# Nanobody design against a bacterial DUF2283 protein

An asparagine on one strand of the target, a bacterial DUF2283 domain-containing protein, marks the spot where the nanobody's CDR1 and CDR2 converge. The surrounding site consists mostly of strands and loops and is rich in acidic side chains.

Target sequence: MRIEYDPEANALYIRFRDTKPADNIDIQDGLTVDLDDQKRLIGIEILDLSHRLPPDTLATITLQNLLTSTS

Starting nanobody: QVQLVESGGGLVRPGGSLRLSCAASGSSISDYYMGWYRQAPGKQRELVARITDLGRTHYADSVKGRFTISRDNAKNAVYLQMNSLKPEDTAVYYCNALDVENYSLSYWGQGTQVTVSS

A model of the two together, with the target as the first chain:
């Protein structure tokens, strides 16, 4: 999973697969889901990020409930 | 790489219309999400409209119903039709291309001035 942030475009992309989209689906205004030709999730696009999140929110990513093989 | 050149800006009265063009070269825009942004003096650059590689559109609330983004992949160009222009639309308008396979790779034009004078 890769988080791709473009501050100049004020946009965020969360990528689950490295392939070209076959379909784009708007979940809501400014929130788009990209699917491949088998309808599998490629990624999620979030536009107008500064209107949705404070700018310093992206300075830190916290992963909770991280699964390990020795849990 | 892709190079982007905007045109079609100018001076227009409130209520008027302009059509901006963004000509692309170096690569086909068929692999890019395309957008129009604008920046007024003393303000941050803001998204105006975006169109995906497959033609889905998003608009800023301030321009919904007045502006229309379109793309013509055969001509390697993107357009912004601006109707019912207001003084608040005065800004430099920039064309933007985002690679569909790497969203952190973006390309920008030099901008075109739009002035709506009351």
């Amino acid at each position: 999973m890769r988080i791709e942030y473009d501050p100049e475009a004020n946009a965020l992309y969360i990528r689950f697969r490295d392939t070209k989209p076959a379909d784009n689906i708007d979940i809501q205004d400014g929130l788009t889901v990209d699917l491949d030709d088998q309808k599998r999730l490629i990624g999620i696009e979030i536009l107008d990020l500064s209107h949705r999140l404070p700018p310093d929110t992206l300075a830190t990513i916290t992963l909770q409930n991280l699964l390990t093989s020795t849990s | 790489q892709v190079q982007l050149v905007e045109s079609g800006g100018g001076l227009v009265r409130p209520g008027g219309s302009l059509r901006l063009s963004c000509a692309a070269s170096g690569s086909s825009i068929s692999d890019y999400y395309m957008g129009w942004y604008r920046q007024a003096p003393g303000k941050q650059r803001e998204l105006v409209a975006r169109i995906t590689d497959l033609g889905r559109t998003h608009y800023a609330d301030s321009v919904k119903g007045r502006f229309t983004i379109s793309r013509d992949n055969a001509k390697n160009a993107v357009y912004l039709q601006m109707n019912s222009l207001k003084p608040e639309d005065t800004a430099v308008y920039y064309c933007n291309a985002l690679d569909v396979e790497n969203y952190s790779l973006s390309y920008w034009g030099q901008g075109t001035q739009v002035t709506v004078s009351s």

All structures and binding outcomes here are computed, not measured. Numbering is sequential along each chain and follows no antibody scheme.

The asparagine is target N24, initially contacted by binder Y33, T52, L54 and R56. Nearby, target E45 meets binder Y33, R50 and Y103. Every substitution is made in the binder, and each trial is compared with the incumbent, the best design so far.

1. R50→G and L54→N in CDR2 accompany N102→S in CDR3. R50 forms a salt bridge with target E45 and lies against target L47, L54 covers target A22, D23 and N24, and N102 grazes target E4 and R15. The result is a predicted loss. No reliable binding pose emerges. Removing the salt bridge or the leucine's packing could be responsible, but the effects cannot be separated.

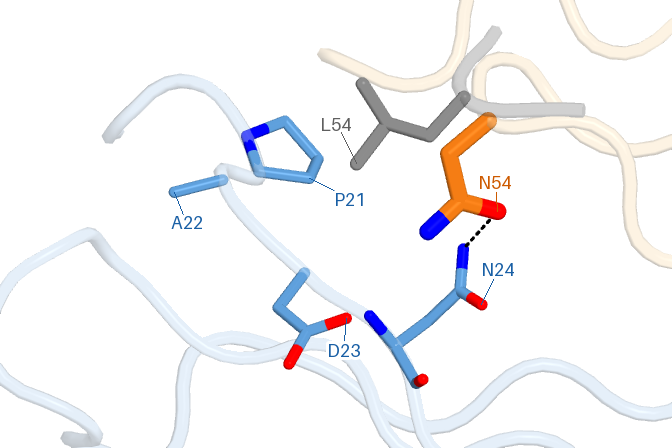
L54→N beside target P21, A22, D23 and N24, with the old side chain gray, the new one orange and target residues blue. Here and below, any dashes link polar atoms that lie close in one sampled model; the description keeps to bonds found in a majority of the models.

2. R50→Y, R56→H and H58→V all alter CDR2. R50 pairs with target E45, R56 hydrogen-bonds to the backbone of target N24, and H58 bonds to target D29, G30 and D48. Together they bring a predicted loss. The variant cannot be placed with confidence, perhaps because it gives up positive charge and hydrogen bonds beside an acidic surface.

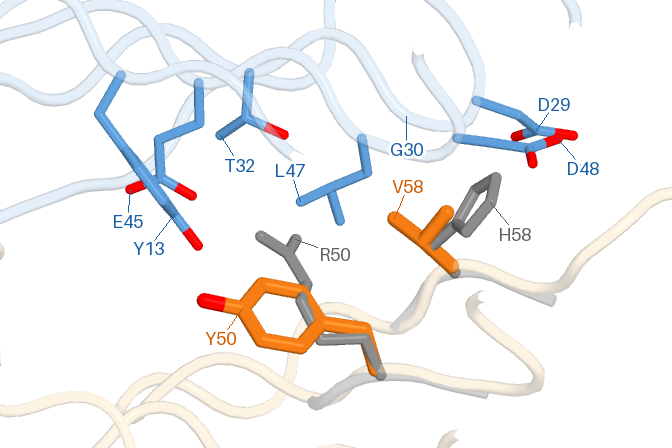
H58→V and R50→Y among target D29, G30, T32, E45, L47 and D48.

3. N102→D puts an acid at a CDR3 position that only brushes target E4 and R15. Predicted binding is about the same, and the incumbent stays. The aspartate sits near the like-charged target E4, while binder E101 gains a backbone hydrogen bond to target R15. These effects may cancel.

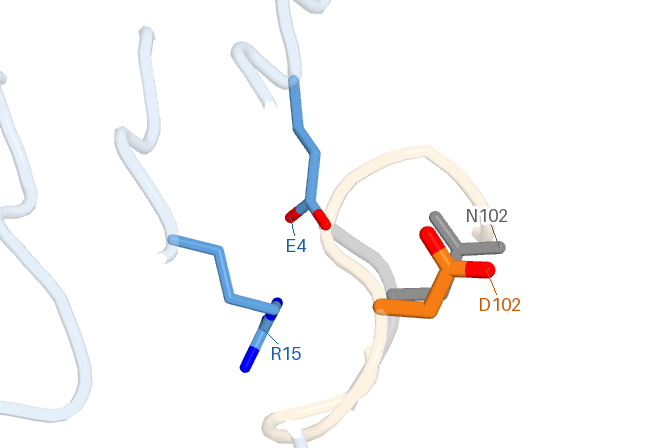
N102→D with target E4 and R15.

4. Y33→F removes the hydroxyl from a CDR1 tyrosine that hydrogen-bonds to target N24 and D34 and rests against target E45. A predicted loss follows, with no dependable pose. Since phenylalanine keeps the ring, the hydroxyl's bonding is probably what the position needs.

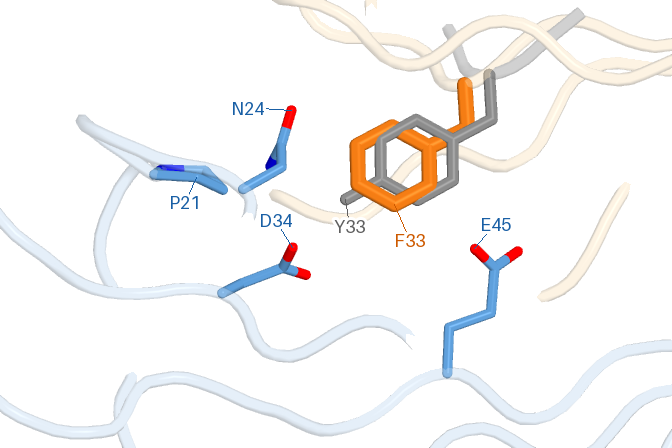
Y33→F with target P21, N24, D34 and E45.

5. Y59→D replaces a CDR2 tyrosine at the fringe of target D29. The prediction is essentially unchanged, and the substitution is not kept. The aspartate is just as peripheral. Binder R56 gains contact with target D26, and binder Y33 loses its hydrogen bond to target N24, suggesting that this particular bond is dispensable.

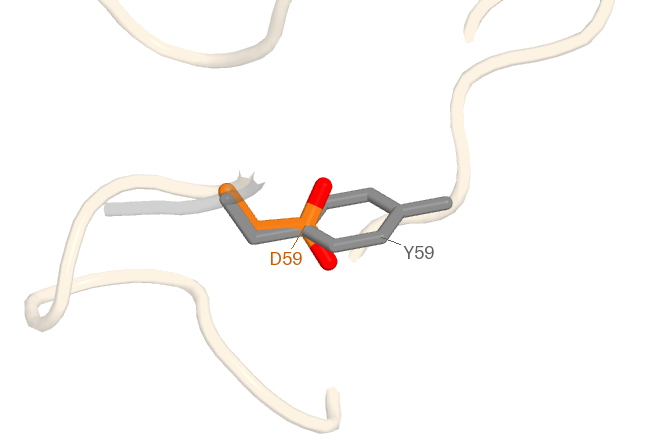
Y59→D, with no target residue close enough to be drawn.

6. S30→E lengthens and charges a CDR1 residue that skims target K20. Neither a gain nor a loss is predicted, so serine stays. The glutamate finds no lasting partner, and the bond from binder Y33 to target N24 again disappears. A nearby lysine is apparently not enough to secure a salt bridge.

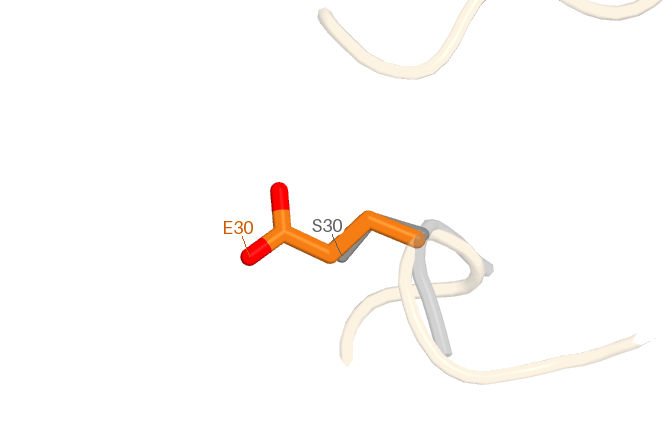
S30→E, with no target residue within drawing range.

7. Y103→E exchanges a CDR3 aromatic for an acid. The tyrosine lies against target E4, Y13 and E45, hydrogen-bonding to E45 and, through its own backbone, to E4. This gives a predicted loss and an uncertain pose. Lost ring packing and repulsion from the target's glutamates are both plausible causes.

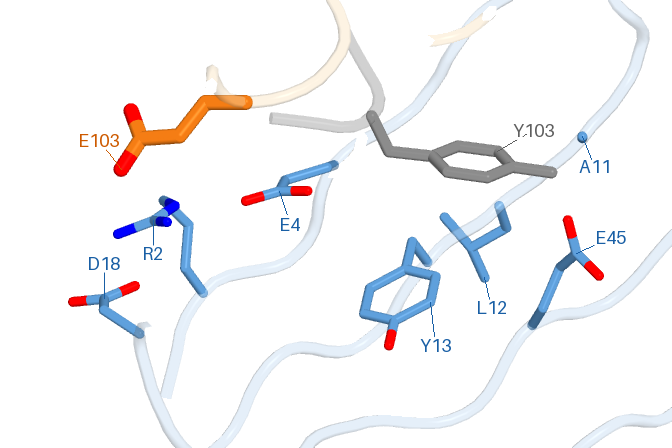
Y103→E laid onto the earlier design's pose, near target R2, E4, Y13 and E45.

8. R56→Y places a ring where the CDR2 arginine touches target N24 and bonds to its backbone. The trial ends in a predicted loss. With no trustworthy pose to inspect, one possibility is that a bulky, rigid ring fits this polar spot poorly.

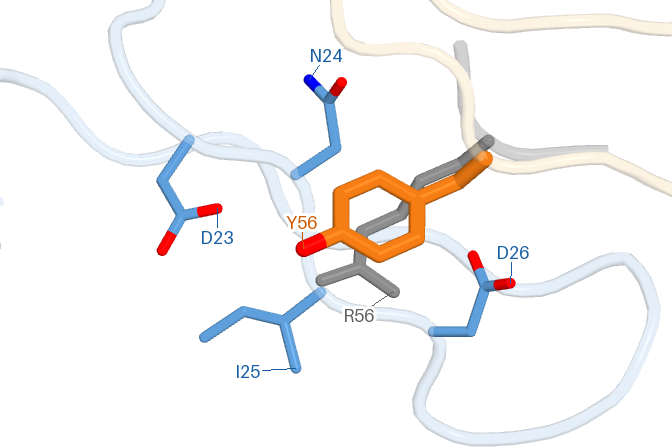
R56→Y alongside target D23, N24, I25 and D26.

9. L54→D introduces a carboxylate where leucine covers target A22, D23 and N24. The outcome is a predicted loss, and the complex has no well-defined arrangement. Aspartate may be repelled by target D23, although reduced nonpolar packing would also fit the asparagine in trial 1.

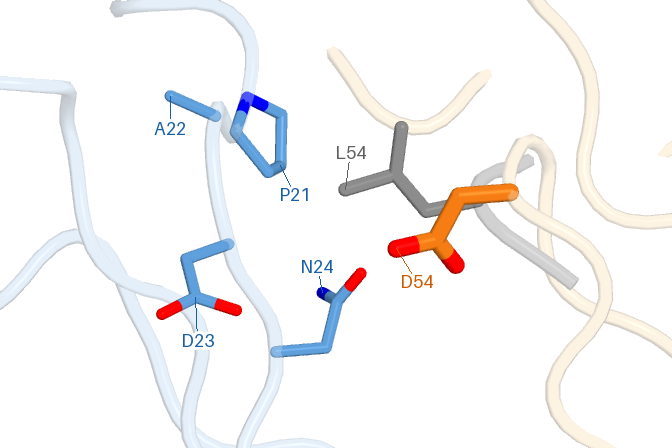
L54→D next to target P21, A22, D23 and N24.

10. S106→Y enlarges a CDR3 residue that hydrogen-bonds to target D6. Predicted binding holds level, and the incumbent remains. The tyrosine contacts target D6, A9 and A11 and bonds to target E45, while binder R45 gains a salt bridge with target E8. However, binder Y103 lets go of target E4 and binder H58 loses its bond to target G30, so the new contacts may merely replace old ones.

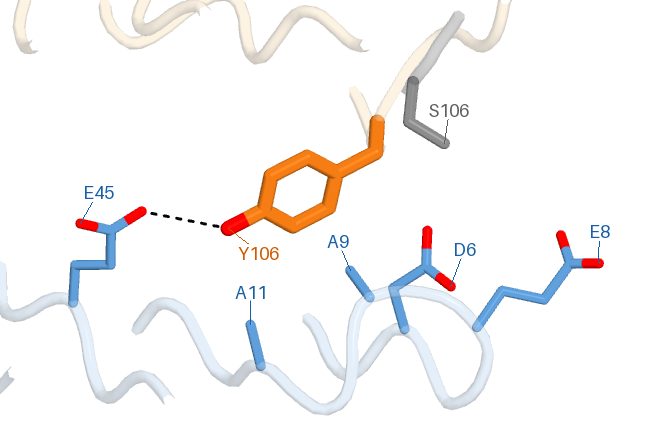
S106→Y with target D6, E8, A9, A11 and E45.

11. Y33→W, Y59→A and S106→N span the three CDRs. Y33 bonds to target N24 and D34, Y59 scarcely reaches target D29, and S106 bonds to target D6. The combination produces a predicted loss, without a credible pose. Trial 4 makes the missing Y33 hydroxyl a suspect, though the other substitutions may contribute.

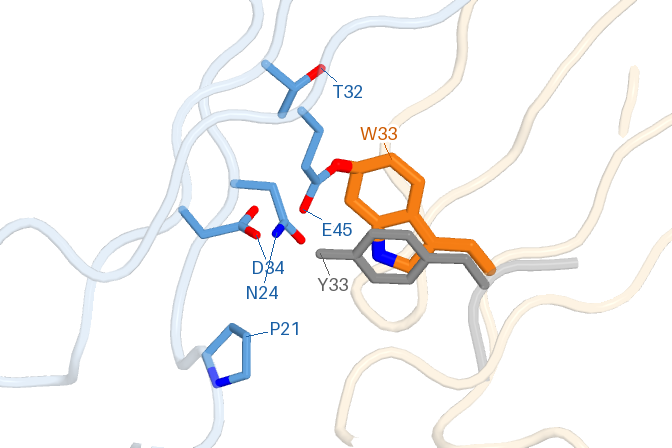
Y33→W among target P21, N24, T32, D34 and E45.

12. L98→K puts a positive charge in CDR3, where leucine makes only glancing contact with target D6. The predicted gain is large, and this variant becomes the incumbent. The lysine forms a salt bridge with target D6, which probably explains the improvement. Binder L54, R56 and Y103 also gain packing against target P21, D26 and L12, respectively, while binder Y33 loses its bond to target N24.

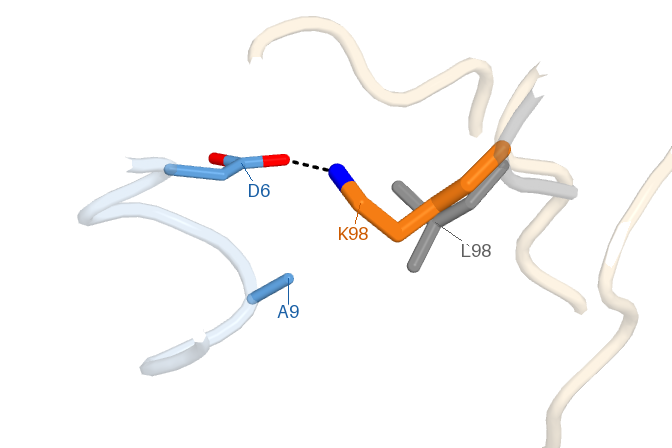
L98→K with target D6 and A9.

13. T52→Y enlarges a CDR2 threonine that sits against target N24 and hydrogen-bonds to it. A large predicted loss results. The tyrosine still touches target N24 and bonds to target T32 and E45, but binder R50 loses its bond to target T32, and binder L54 loses packing against target P21 and N24. The ring seems to win its contacts by displacing more valuable ones.

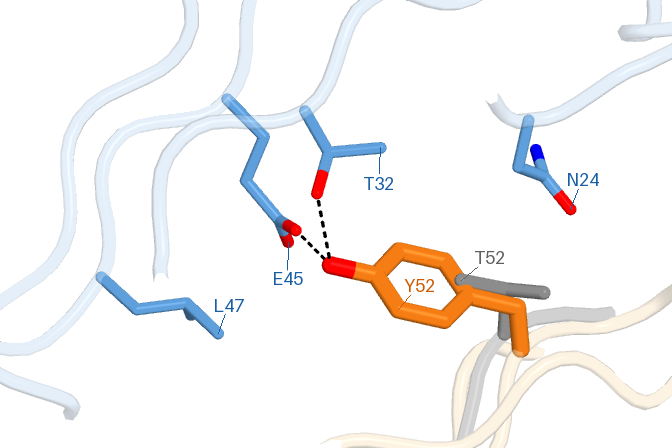
T52→Y amid target N24, T32, E45 and L47.

14. H58→Q changes a CDR2 histidine that bonds to target D29 and the backbone of target G30 and leans on target L47. The prediction is a tie, so histidine is retained. Glutamine bonds to target D26 and the backbones of target Q28 and G30, while still touching target D29 and L47. One polar network appears to stand in for another.

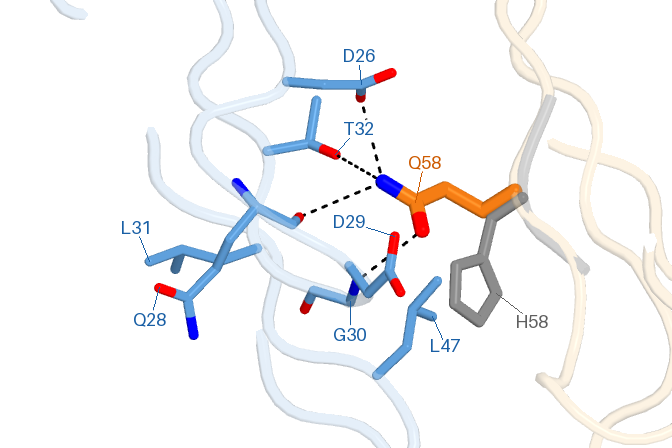
H58→Q with target D26, Q28, D29, G30 and L47.

15. R56→N in CDR2 joins V100→D and Y103→F in CDR3. In the incumbent, R56 contacts target N24 and forms a salt bridge with target D26, while V100 touches target P21 and makes a backbone bond to target R15. Y103 lies against target E4, A11, L12, Y13 and E45, bonding to E4 and E45. The set yields a predicted gain, and all three are carried forward. N56 touches target N24 and hydrogen-bonds to target D26, D100 and F103 keep their backbone bonds, and F103 rests on target Y13 and R15. Binder Y33 regains its bond to target N24. These contacts do not clearly explain the gain, and no single substitution can be credited.

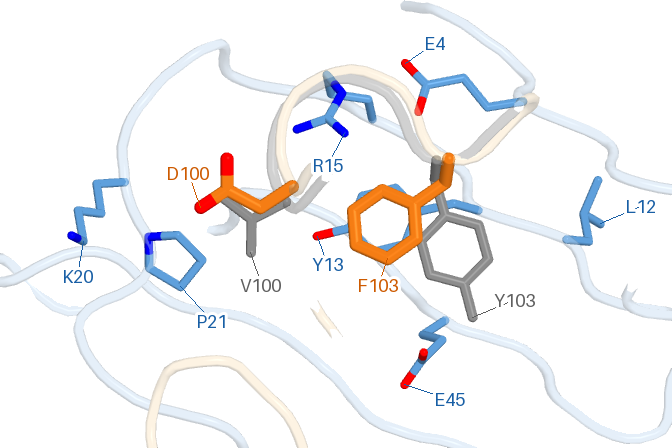
Y103→F and V100→D near target E4, Y13, R15, K20, P21 and E45.

16. Y59→P places proline at the CDR2 position bordering target D29. The predicted loss is large, and no convincing pose is found. Because aspartate is tolerated here, the likely cause is proline's constrained backbone and missing amide hydrogen, which could distort the strand carrying binder H58.

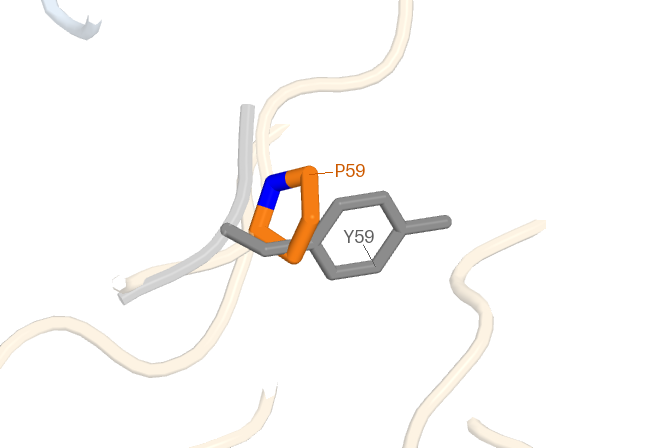
Y59→P laid onto the earlier design's pose, with no target residue near enough to be drawn.

17. D53→E adds a methylene to a CDR2 acid that only just reaches target P21. This is a predicted gain, and the variant takes over as incumbent. Glutamate now packs against that proline. With the charge unchanged, extra reach is the likely benefit.

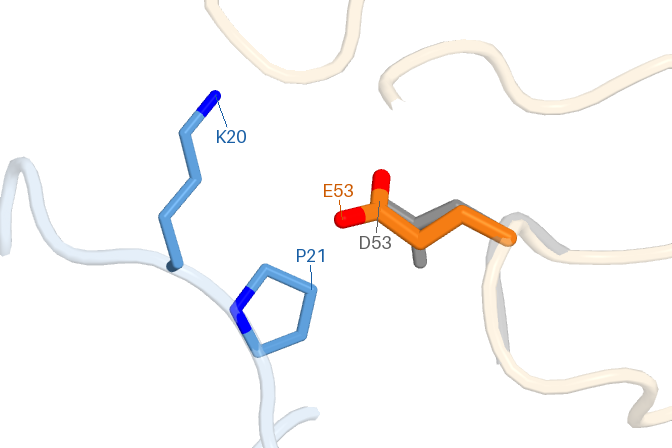
D53→E beside target K20 and P21.

18. S104→K introduces a positive charge where a CDR3 serine rests against target E4. The substitution brings a predicted loss and is dropped. Lysine touches target E4 without forming a salt bridge, and binder K98 loses its packing against target D6. The longer side chain may unsettle that neighboring interaction while adding little itself.

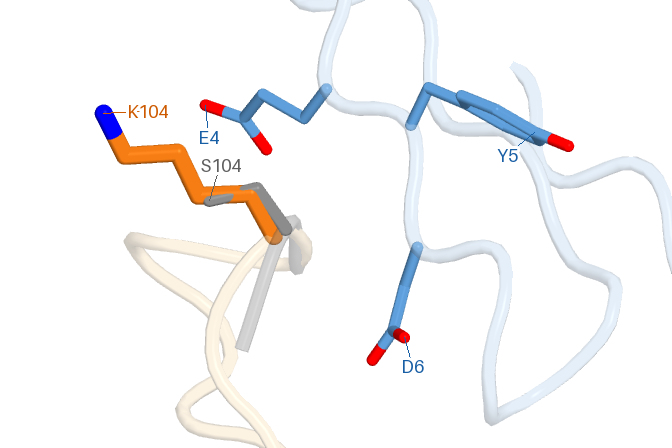
S104→K with target E4, Y5 and D6.

The best design is the incumbent from trial 17. It carries D53→E, R56→N, L98→K, V100→D and Y103→F, and shows a large predicted gain over the start, with a confidently modelled interface.

Final sequence: QVQLVESGGGLVRPGGSLRLSCAASGSSISDYYMGWYRQAPGKQRELVARITELGNTHYADSVKGRFTISRDNAKNAVYLQMNSLKPEDTAVYYCNAKDDENFSLSYWGQGTQVTVSS

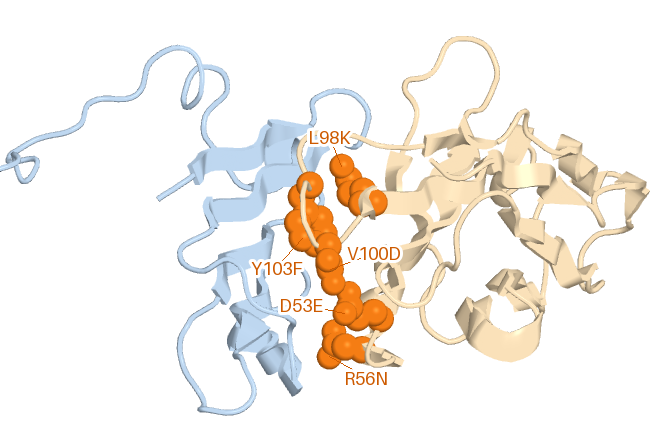
The final complex, with the target pale blue, the binder pale orange and side chains that differ from the start as orange spheres.

Against this target, the predictions favor a lysine at binder position 98 to pair with target D6. Around target N24, they favor a tyrosine at 33, probably for its bond to target D34, a compact threonine at 52 and a nonpolar leucine at 54. Glutamate at 53 is preferred to aspartate beside target P21. Position 103 appears to need an aromatic ring against target Y13, though phenylalanine there is supported only together with binder N56 and D100. Position 58 accepts histidine or glutamine.

The final model also pairs binder R50 with target E45, places binder D31, D100 and E101 around target K20, and sets framework residues Y37 and W108 against target A9. None of these contacts is tested in isolation.

The predictions disfavor tyrosine at binder positions 52 and 56, acids at 54 and 103, removal of the hydroxyl at 33, proline at 59 and lysine at 104. Added positive charge appears to help where it actually forms a salt bridge, while added bulk offers no predicted benefit when it costs neighboring residues their contacts.